Reviewing a nanobody interface with an Erysipelothrix ATPase

The target is an ATPase from an unclassified Erysipelothrix, possibly a single domain of it: MTPKGIESIISSLQHDAQTEFNAQIETAHQKGEERYHEMIAETQNRIKNIEKNQKEECRHVYQRNVKRYQNEAQKSIDDLKHSFVSEVLSEALNNLQTMDDAMFVELLKNVLKRENGSQKPRIIVDKSRYEAALAALGTEYQVIQDEEMSSGFILNFKDYDIDYEFSHLFQYNKESFTKLALLHLFEESL

The starting binder is a 122-residue nanobody: EVQLQASGGGLVQAGGSLRLSCAASGSTNNIIQMAWYRQSPGKERELVAKSAGGRTEYADSVKGRFTISNDAAKNTVDLQMNSLKPEDTAVYYCNAKVNYYPGGLIPIKYVWGQGTQVTVSS

In silico complex, binder last:
């Protein structure tokens, strides 16, 4: 092998090595650019998703707050209706307690007709109504006064009593009277 | 149409004991309170004990001596009377406070059992 032949082989090996090295650098650069663009695209998608989710959350917060305020307003309206009904029922009770004797006797007679049965009750009335009830009904019924009764009457039968004391009527029927009053005053559906 | 049947009365010596029983029948789901009353000759009928919703109440004259108990499954209310005194001599009545018209407007109905005589001799 000549000295010039050896130099030719060395130069060819160096050229092949340089060419392969340059190809590897180019491939690495190409992959680096692809990964860079992939990472940029991924970051842009993450930003888009964050913005979408944040907009969705703002819409949900807005809708919840509007619903909450509407419910609070409706509750305030309902509270006012019940307060007004309570005042009306209190006035109705006062009217029962302060009616004149003629109206009381008529009420008592109407209740006796409605409680129609085979036995006649003893009629227990409050102290203030005793004389009027006795005068109107004493020939047909035994009328008794009860000094502890505030207002109204009790029908005393052999085996049971029916309590028409006016405050007791309103106490025990408060929810039913409230529903009825709401229906008639405000056209509430039940 | 709740009906009440009281039983268990009788004669006992002072310091003795009696147990009264009251059985309810008919529309018993409408009962909201069971009670015992007593009436001595020449006196008004007075509350002795009442039971509603697991709560009990007693007249001051019988506290610590009388115990009311009920059995909702049997619709009975019993009055255990201990350390009886001659002053406890009376006719004892069972009573039920009833919703007269379930879901209705008015009124409350108080149903009475027949009396049972309790006599305490000295």
């Amino acid at each position: 092998m000549t000295p010039k032949g050896i130099e030719s082989i060395i130069s060819s090996l160096q050229h092949d090595a340089q060419t392969e090295f340059n190809a590897q650098i180019e491939t690495a650069h190409q992959k680096g650019e692809e990964r860079y663009h992939e990472m940029i695209a991924e970051t842009q998608n993450r930003i888009k998703n964050i913005e979408k989710n944040q907009k969705e959350e703002c819409r949900h917060v807005y809708q919840r707050n509007v619903k909450r305020y509407q419910n609070e307003a409706q509750k305030s309206i309902d509270d006012l209706k019940h307060s007004f009904v309570s005042e009306v029922l209190s006035e109705a009770l006062n009217n029962l307690q302060t009616m004149d004797d003629a109206m009381f006797v008529e009420l008592l007679k109407n209740v006796l007709k409605r409680e129609n049965g085979s036995q006649k009750p003893r009629i227990i009335v409050d102290k203030s109504r005793y004389e009027a009830a006795l005068a109107a009904l004493g020939t047909e019924y035994q009328v008794i006064q009860d000094e502890e009764m505030s207002s109204g009457f009790i029908l005393n039968f052999k085996d049971y009593d029916i309590d028409y004391e006016f405050s007791h009527l309103f106490q025990y029927n408060k929810e039913s009277f409230t529903k009825l009053a709401l229906l008639h005053l405000f056209e509430e559906s039940l | 149409e709740v009906q009440l049947q009281a039983s268990g009365g009788g004669l006992v010596q002072a310091g003795g004991s009696l147990r009264l029983s009251c059985a309810a029948s008919g529309s018993t789901n409408n009962i909201i309170q069971m009670a015992w009353y007593r009436q001595s000759p020449g006196k008004e009928r007075e509350l002795v004990a009442k039971s509603a919703g697991g709560r009990t109440e007693y007249a001051d004259s019988v506290k610590g001596r009388f115990t009311i108990s009920n059995d909702a499954a049997k619709n009975t209310v019993d009055l255990q009377m201990n350390s009886l005194k001659p002053e406890d001599t009376a006719v004892y009545y069972c009573n039920a406070k009833v919703n007269y018209y379930p879901g209705g407007l008015i009124p409350i109905k108080y149903v009475w059992g027949q009396g049972t005589q309790v006599t305490v001799s000295s």

The site combines a target strand (Tyr160 to Asp163), its flanking loop residues Asp159 and Tyr164, and helical residues including Glu115, Tyr172, Asn173 and Phe177. The binder's CDR3 runs alongside the strand, with Ile108, Tyr110 and framework Trp112 making backbone hydrogen bonds to target Asp163, Asp161 and Asp159, respectively.

All structures and effects on binding here are computed, not measured. Numbering is sequential along each chain and follows no antibody scheme. Swaps are always in the binder, and each design is made from and compared with the parent sequence, the best so far.

The first design swaps Lys97 to Arg and Tyr100 to Asn, and predicted binding is about the same. Arg97 rests against target Tyr172 as the lysine did. The shorter Asn100 gives up the tyrosine's hydrogen bond to target Glu115 and its packing on Ile162, and binder Ile106 stops packing on target Asn173. These contacts seem to contribute little, and the parent sequence stays.

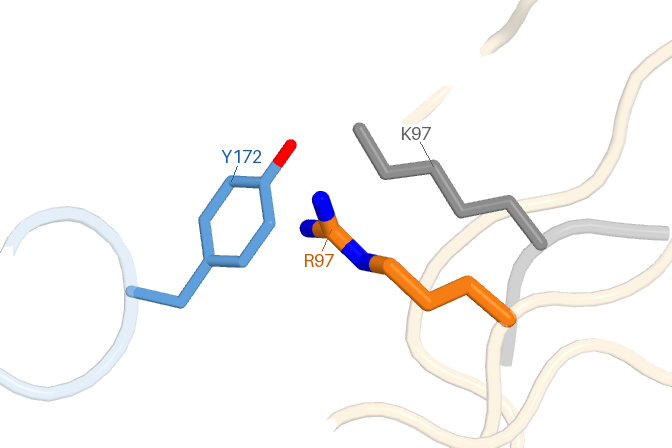
Lys97 to Arg beside target Tyr172, with the old side chain in gray, the new one in orange and the target in blue. The close-ups each come from a single predicted structure, whose polar contacts are dashed; the text goes by what most predictions agree on, which may be fewer bonds.

Swapping Gly104 to Ser is predicted to weaken binding. The glycine has no steady target contact, yet with serine the binder cannot be placed reliably. Glycine can adopt backbone angles that other residues resist, so the loop may need it to turn. The swap is dropped.

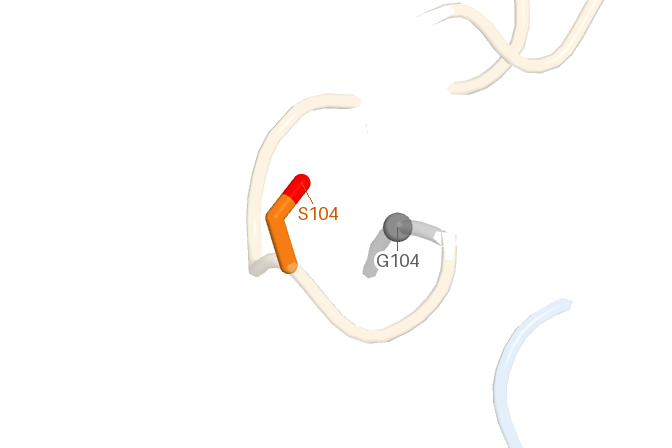
Gly104 to Ser, with no target residue near enough to draw.

With Leu105 to Gln and Lys109 to Phe, predicted affinity decreases sharply. In the parent sequence, Leu105 has no lasting partner and Lys109 lies against target Tyr160; afterward, the binding arrangement is uncertain. A rigid ring may crowd the target strand, or glutamine may unsettle the loop. Neither swap is kept.

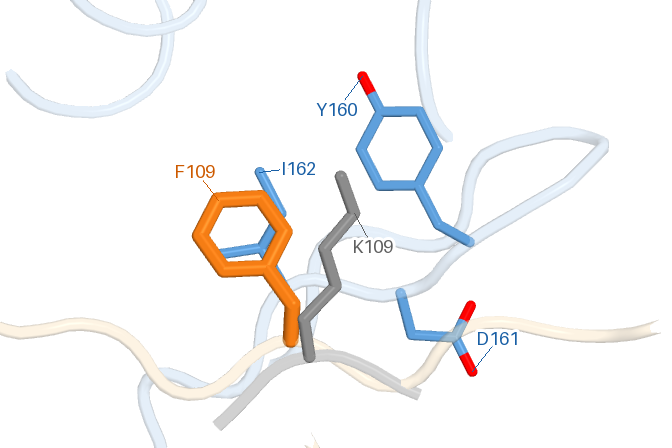
Lys109 to Phe beside target Tyr160, Asp161 and Ile162.

The next design combines Leu105 to Ile, Lys109 to Ile and Tyr110 to Leu, and predicted binding is weaker. It alters the side chains that meet target Tyr160 and Asp163, from positions 109 and 110 respectively. No dependable complex emerges, so contacts cannot identify the cause, and the parent sequence stands.

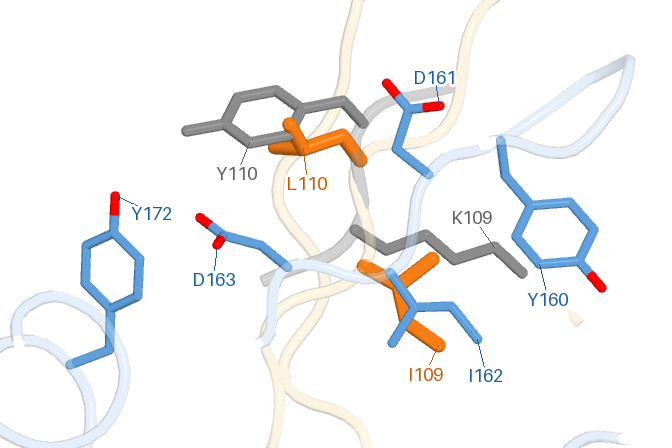
Tyr110 to Leu and Lys109 to Ile near target Tyr160 to Asp163 and Tyr172.

Together, Tyr100 to Val, Gly104 to Ser and Ile108 to Phe are predicted to weaken binding greatly. The binder's placement is again unclear. Ser104 is already unfavorable alone, and phenylalanine may be too bulky where Ile108 meets target Tyr172, though its share is unknown. All three are discarded.

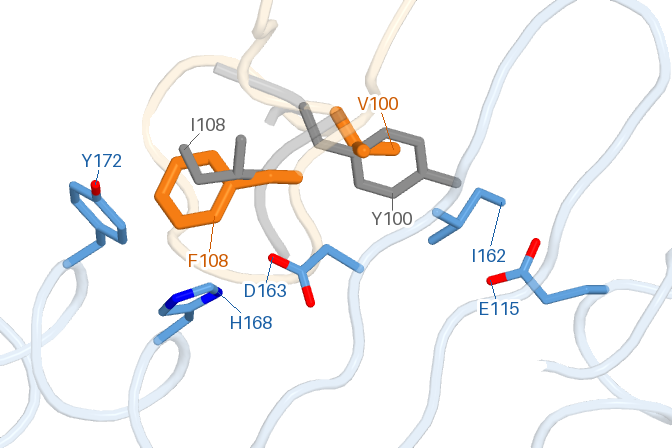
Ile108 to Phe and Tyr100 to Val near target Glu115, Ile162, Asp163, His168 and Tyr172.

Swapping Ile106 to Glu, Ile108 to Val and Tyr110 to Trp leaves predicted affinity essentially unchanged. Glu106 trades contact with target Asn173 for a salt bridge to Arg114. Val108 keeps both its backbone bond and its packing on target Tyr172, while Trp110 keeps its backbone bond but loses contact with target Asp163. Binder Lys109 shifts from target Tyr160 to Ile162, and binder Lys97 leaves target Tyr172. Gains and losses may cancel, and nothing is carried forward.

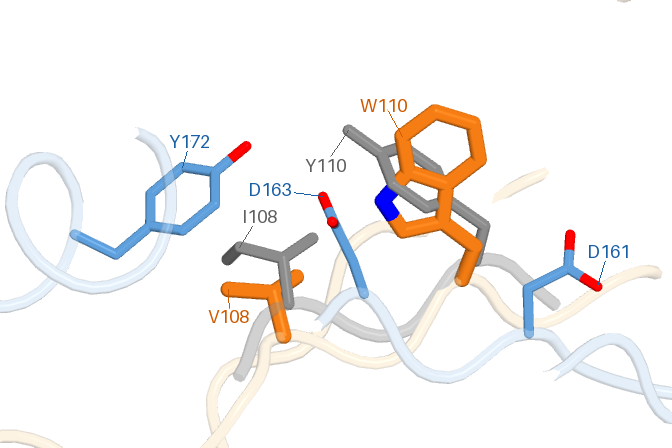
Ile108 to Val and Tyr110 to Trp beside target Asp161, Asp163 and Tyr172.

For Tyr110 to Met alone, predicted binding holds level. Methionine preserves the backbone bond to target Asp161 without the ring's packing on Asp163, suggesting that this packing is dispensable. The parent sequence keeps its tyrosine.

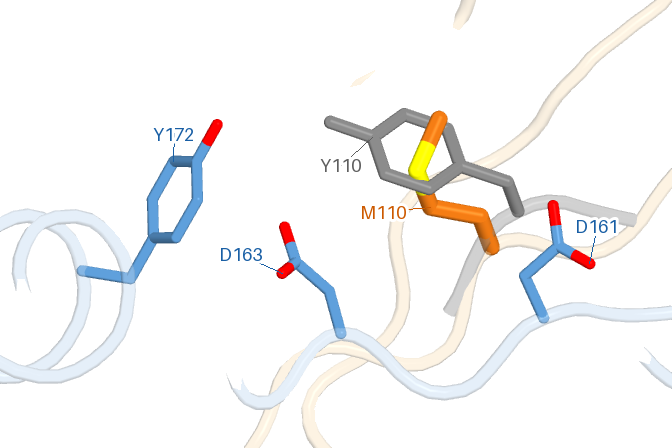
Tyr110 to Met near target Asp161, Asp163 and Tyr172.

When Ile108 to Leu is paired with Val111 to Arg, predicted binding is much weaker. Ile108 had paired with target Asp163 and packed on Tyr172, while Val111 only grazed target Asp159 and Tyr160; now no reliable arrangement is found. Both swaps remove branching at the beta carbon, a feature that favors strands, so either could disturb the pairing. They are dropped.

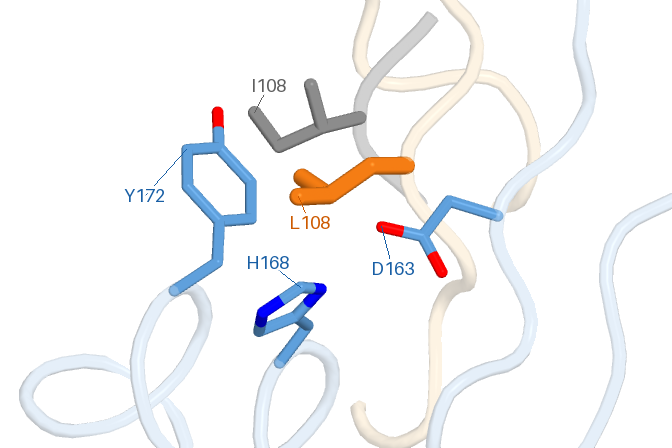
Ile108 to Leu near target Asp163, His168 and Tyr172.

Tyr100 to Asp makes little difference to predicted affinity. The contacts with target Glu115 and Ile162 disappear, as they do with asparagine, which supports the idea that the tyrosine adds little. The parent sequence is retained.

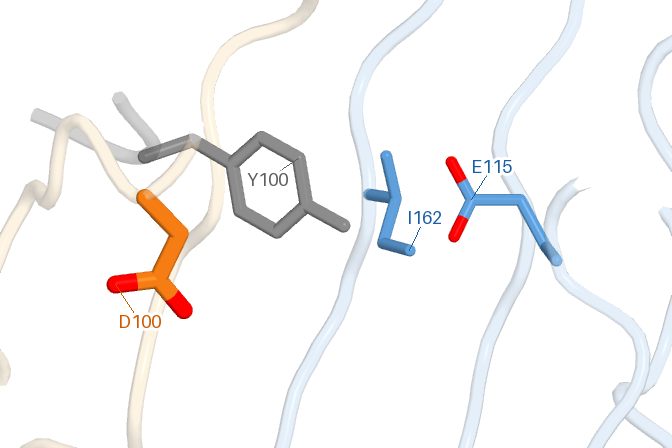
Tyr100 to Asp near target Glu115 and Ile162.

A design with Tyr100 to Arg, Pro102 to Asp and Lys109 to Val is predicted to strengthen binding. Arg100 replaces the tyrosine's contacts with a salt bridge to target Glu115, and Asp102 forms one with target Arg114, where proline had no steady partner. Val109 packs on target Ile162 as well as Tyr160, although binder Ile106 loses its packing on target Asn173. Matched charges and a compact, strand-favoring side chain could each help. This becomes the parent sequence.

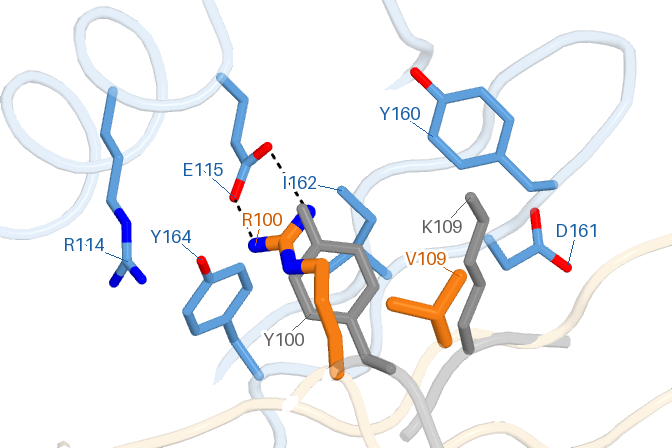
Lys109 to Val and Tyr100 to Arg near target Arg114, Glu115, Tyr160, Ile162 and Tyr164.

With Arg55 to Ser in CDR2 and Tyr101 to Asn in CDR3, predicted affinity increases. Neither position steadily touches the target before or after, so contacts do not explain the gain. Both swaps join the parent sequence.

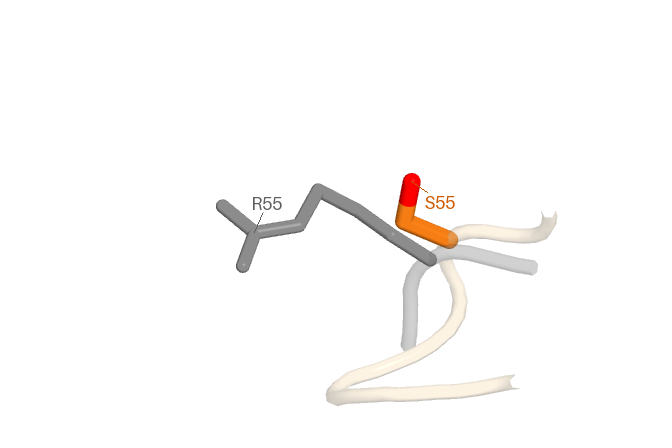
Arg55 to Ser, with no target residue within drawing distance.

Next comes Pro107 to Ile, and predicted binding is much stronger. Proline packs on target Ile162 and Tyr164, whereas isoleucine keeps only Tyr164, and binder Asp102 now sits near the like-charged target Glu115. The benefit may therefore lie in the backbone: isoleucine removes proline's constraint and favors an extended chain just where strand pairing begins. The swap is carried forward.

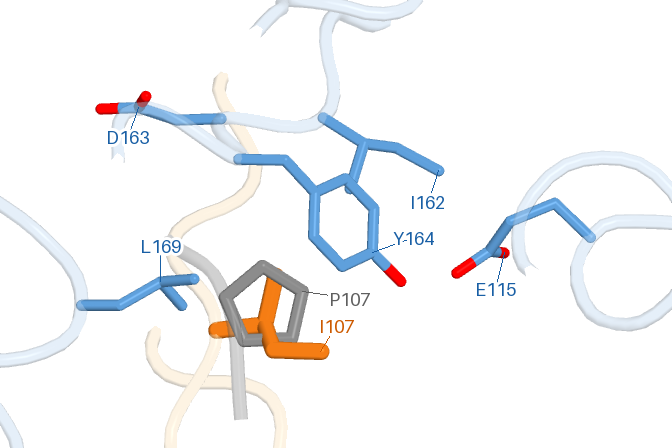
Pro107 to Ile among target Glu115, Ile162, Asp163, Tyr164 and Leu169.

Swapping Arg100 to Tyr and Val109 to Lys restores two starting residues, and predicted affinity decreases. The salt bridge to target Glu115 vanishes, and Lys109 contacts target Ile162 but not Tyr160. Binder Asp102 regains its bridge to target Arg114, apparently without compensating. At least one of Arg100 and Val109 seems to matter, and both stay.

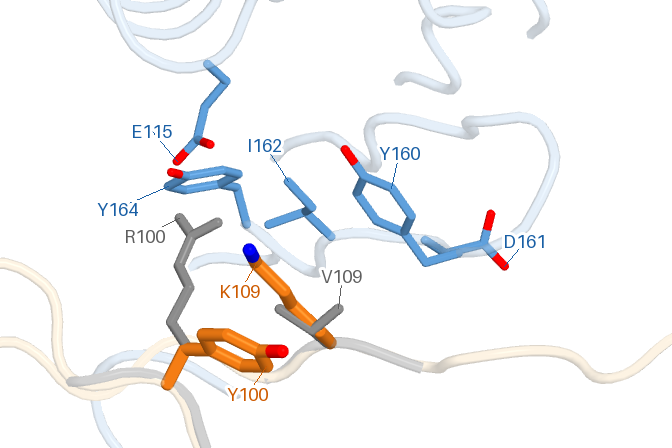
Val109 to Lys and Arg100 to Tyr near target Glu115, Tyr160, Ile162 and Tyr164.

Combining Ile106 to Pro, Ile107 to Leu and Tyr110 to Gln is predicted to weaken binding substantially. Pro106, which lacks an amide hydrogen, packs on target Asn173 but loses the backbone bond to it. Leu107 still meets target Tyr164, and Gln110 still pairs with target Asp161. Binder Leu105 loses the packing it has by now acquired on target Phe177, while binder Ile32 and Asp102 pick up target Tyr172 and Arg114, respectively. A distorted loop is plausible, though no swap is isolated, and none is kept.

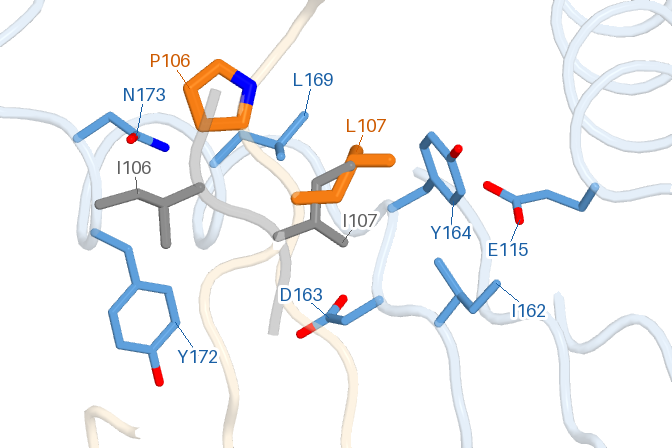
Ile107 to Leu and Ile106 to Pro near target Ile162, Tyr164, Leu169, Tyr172 and Asn173.

With Arg100 to Lys and Tyr110 to Lys, predicted binding is weaker. Lys100 still bridges to target Glu115, Lys110 retains the backbone bond to target Asp161, and binder Asp102 again pairs with target Arg114. The contacts offer no clear reason for the decline, and the parent sequence stands.

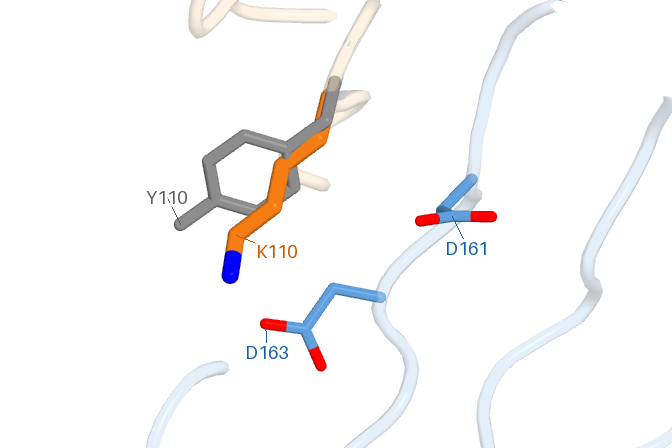
Tyr110 to Lys beside target Asp161 and Asp163.

The best design overall carries Ser55, Arg100, Asn101, Asp102, Ile107 and Val109. Its interface is modelled with confidence, and its predicted binding is far stronger than at the start: EVQLQASGGGLVQAGGSLRLSCAASGSTNNIIQMAWYRQSPGKERELVAKSAGGSTEYADSVKGRFTISNDAAKNTVDLQMNSLKPEDTAVYYCNAKVNRNDGGLIIIVYVWGQGTQVTVSS

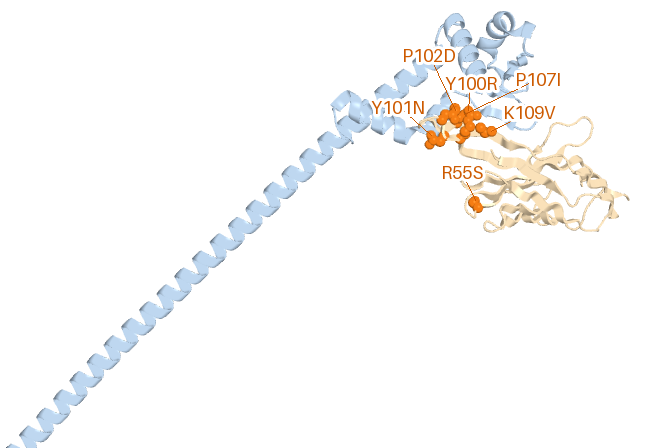
The final complex, with the target in pale blue, the binder in pale orange and side chains that differ from the start as orange spheres.

For this target, the predictions favor an extended CDR3 whose positions 108 and 110, together with Trp112, pair through the backbone with target Asp163, Asp161 and Asp159. They favor beta-branched hydrophobic side chains along it: Ile107 on target Tyr164, the clearest single gain, Ile or Val at 108 on target Tyr172, and probably Val109 across target Tyr160 and Ile162. Arg100 suits target Glu115, while binder Lys97, Leu105 and Ile106 complete the interface at target Tyr172, Phe177 and Asn173. Position 110 accepts Tyr or Met, and apparently Trp. A salt bridge to target Arg114 appears optional.

The predictions argue against serine in place of Gly104 and against proline at 107. Proline at 106, Phe or Leu at 108, Phe at 109 and Arg at 111 also deserve caution, although each appears only alongside other swaps.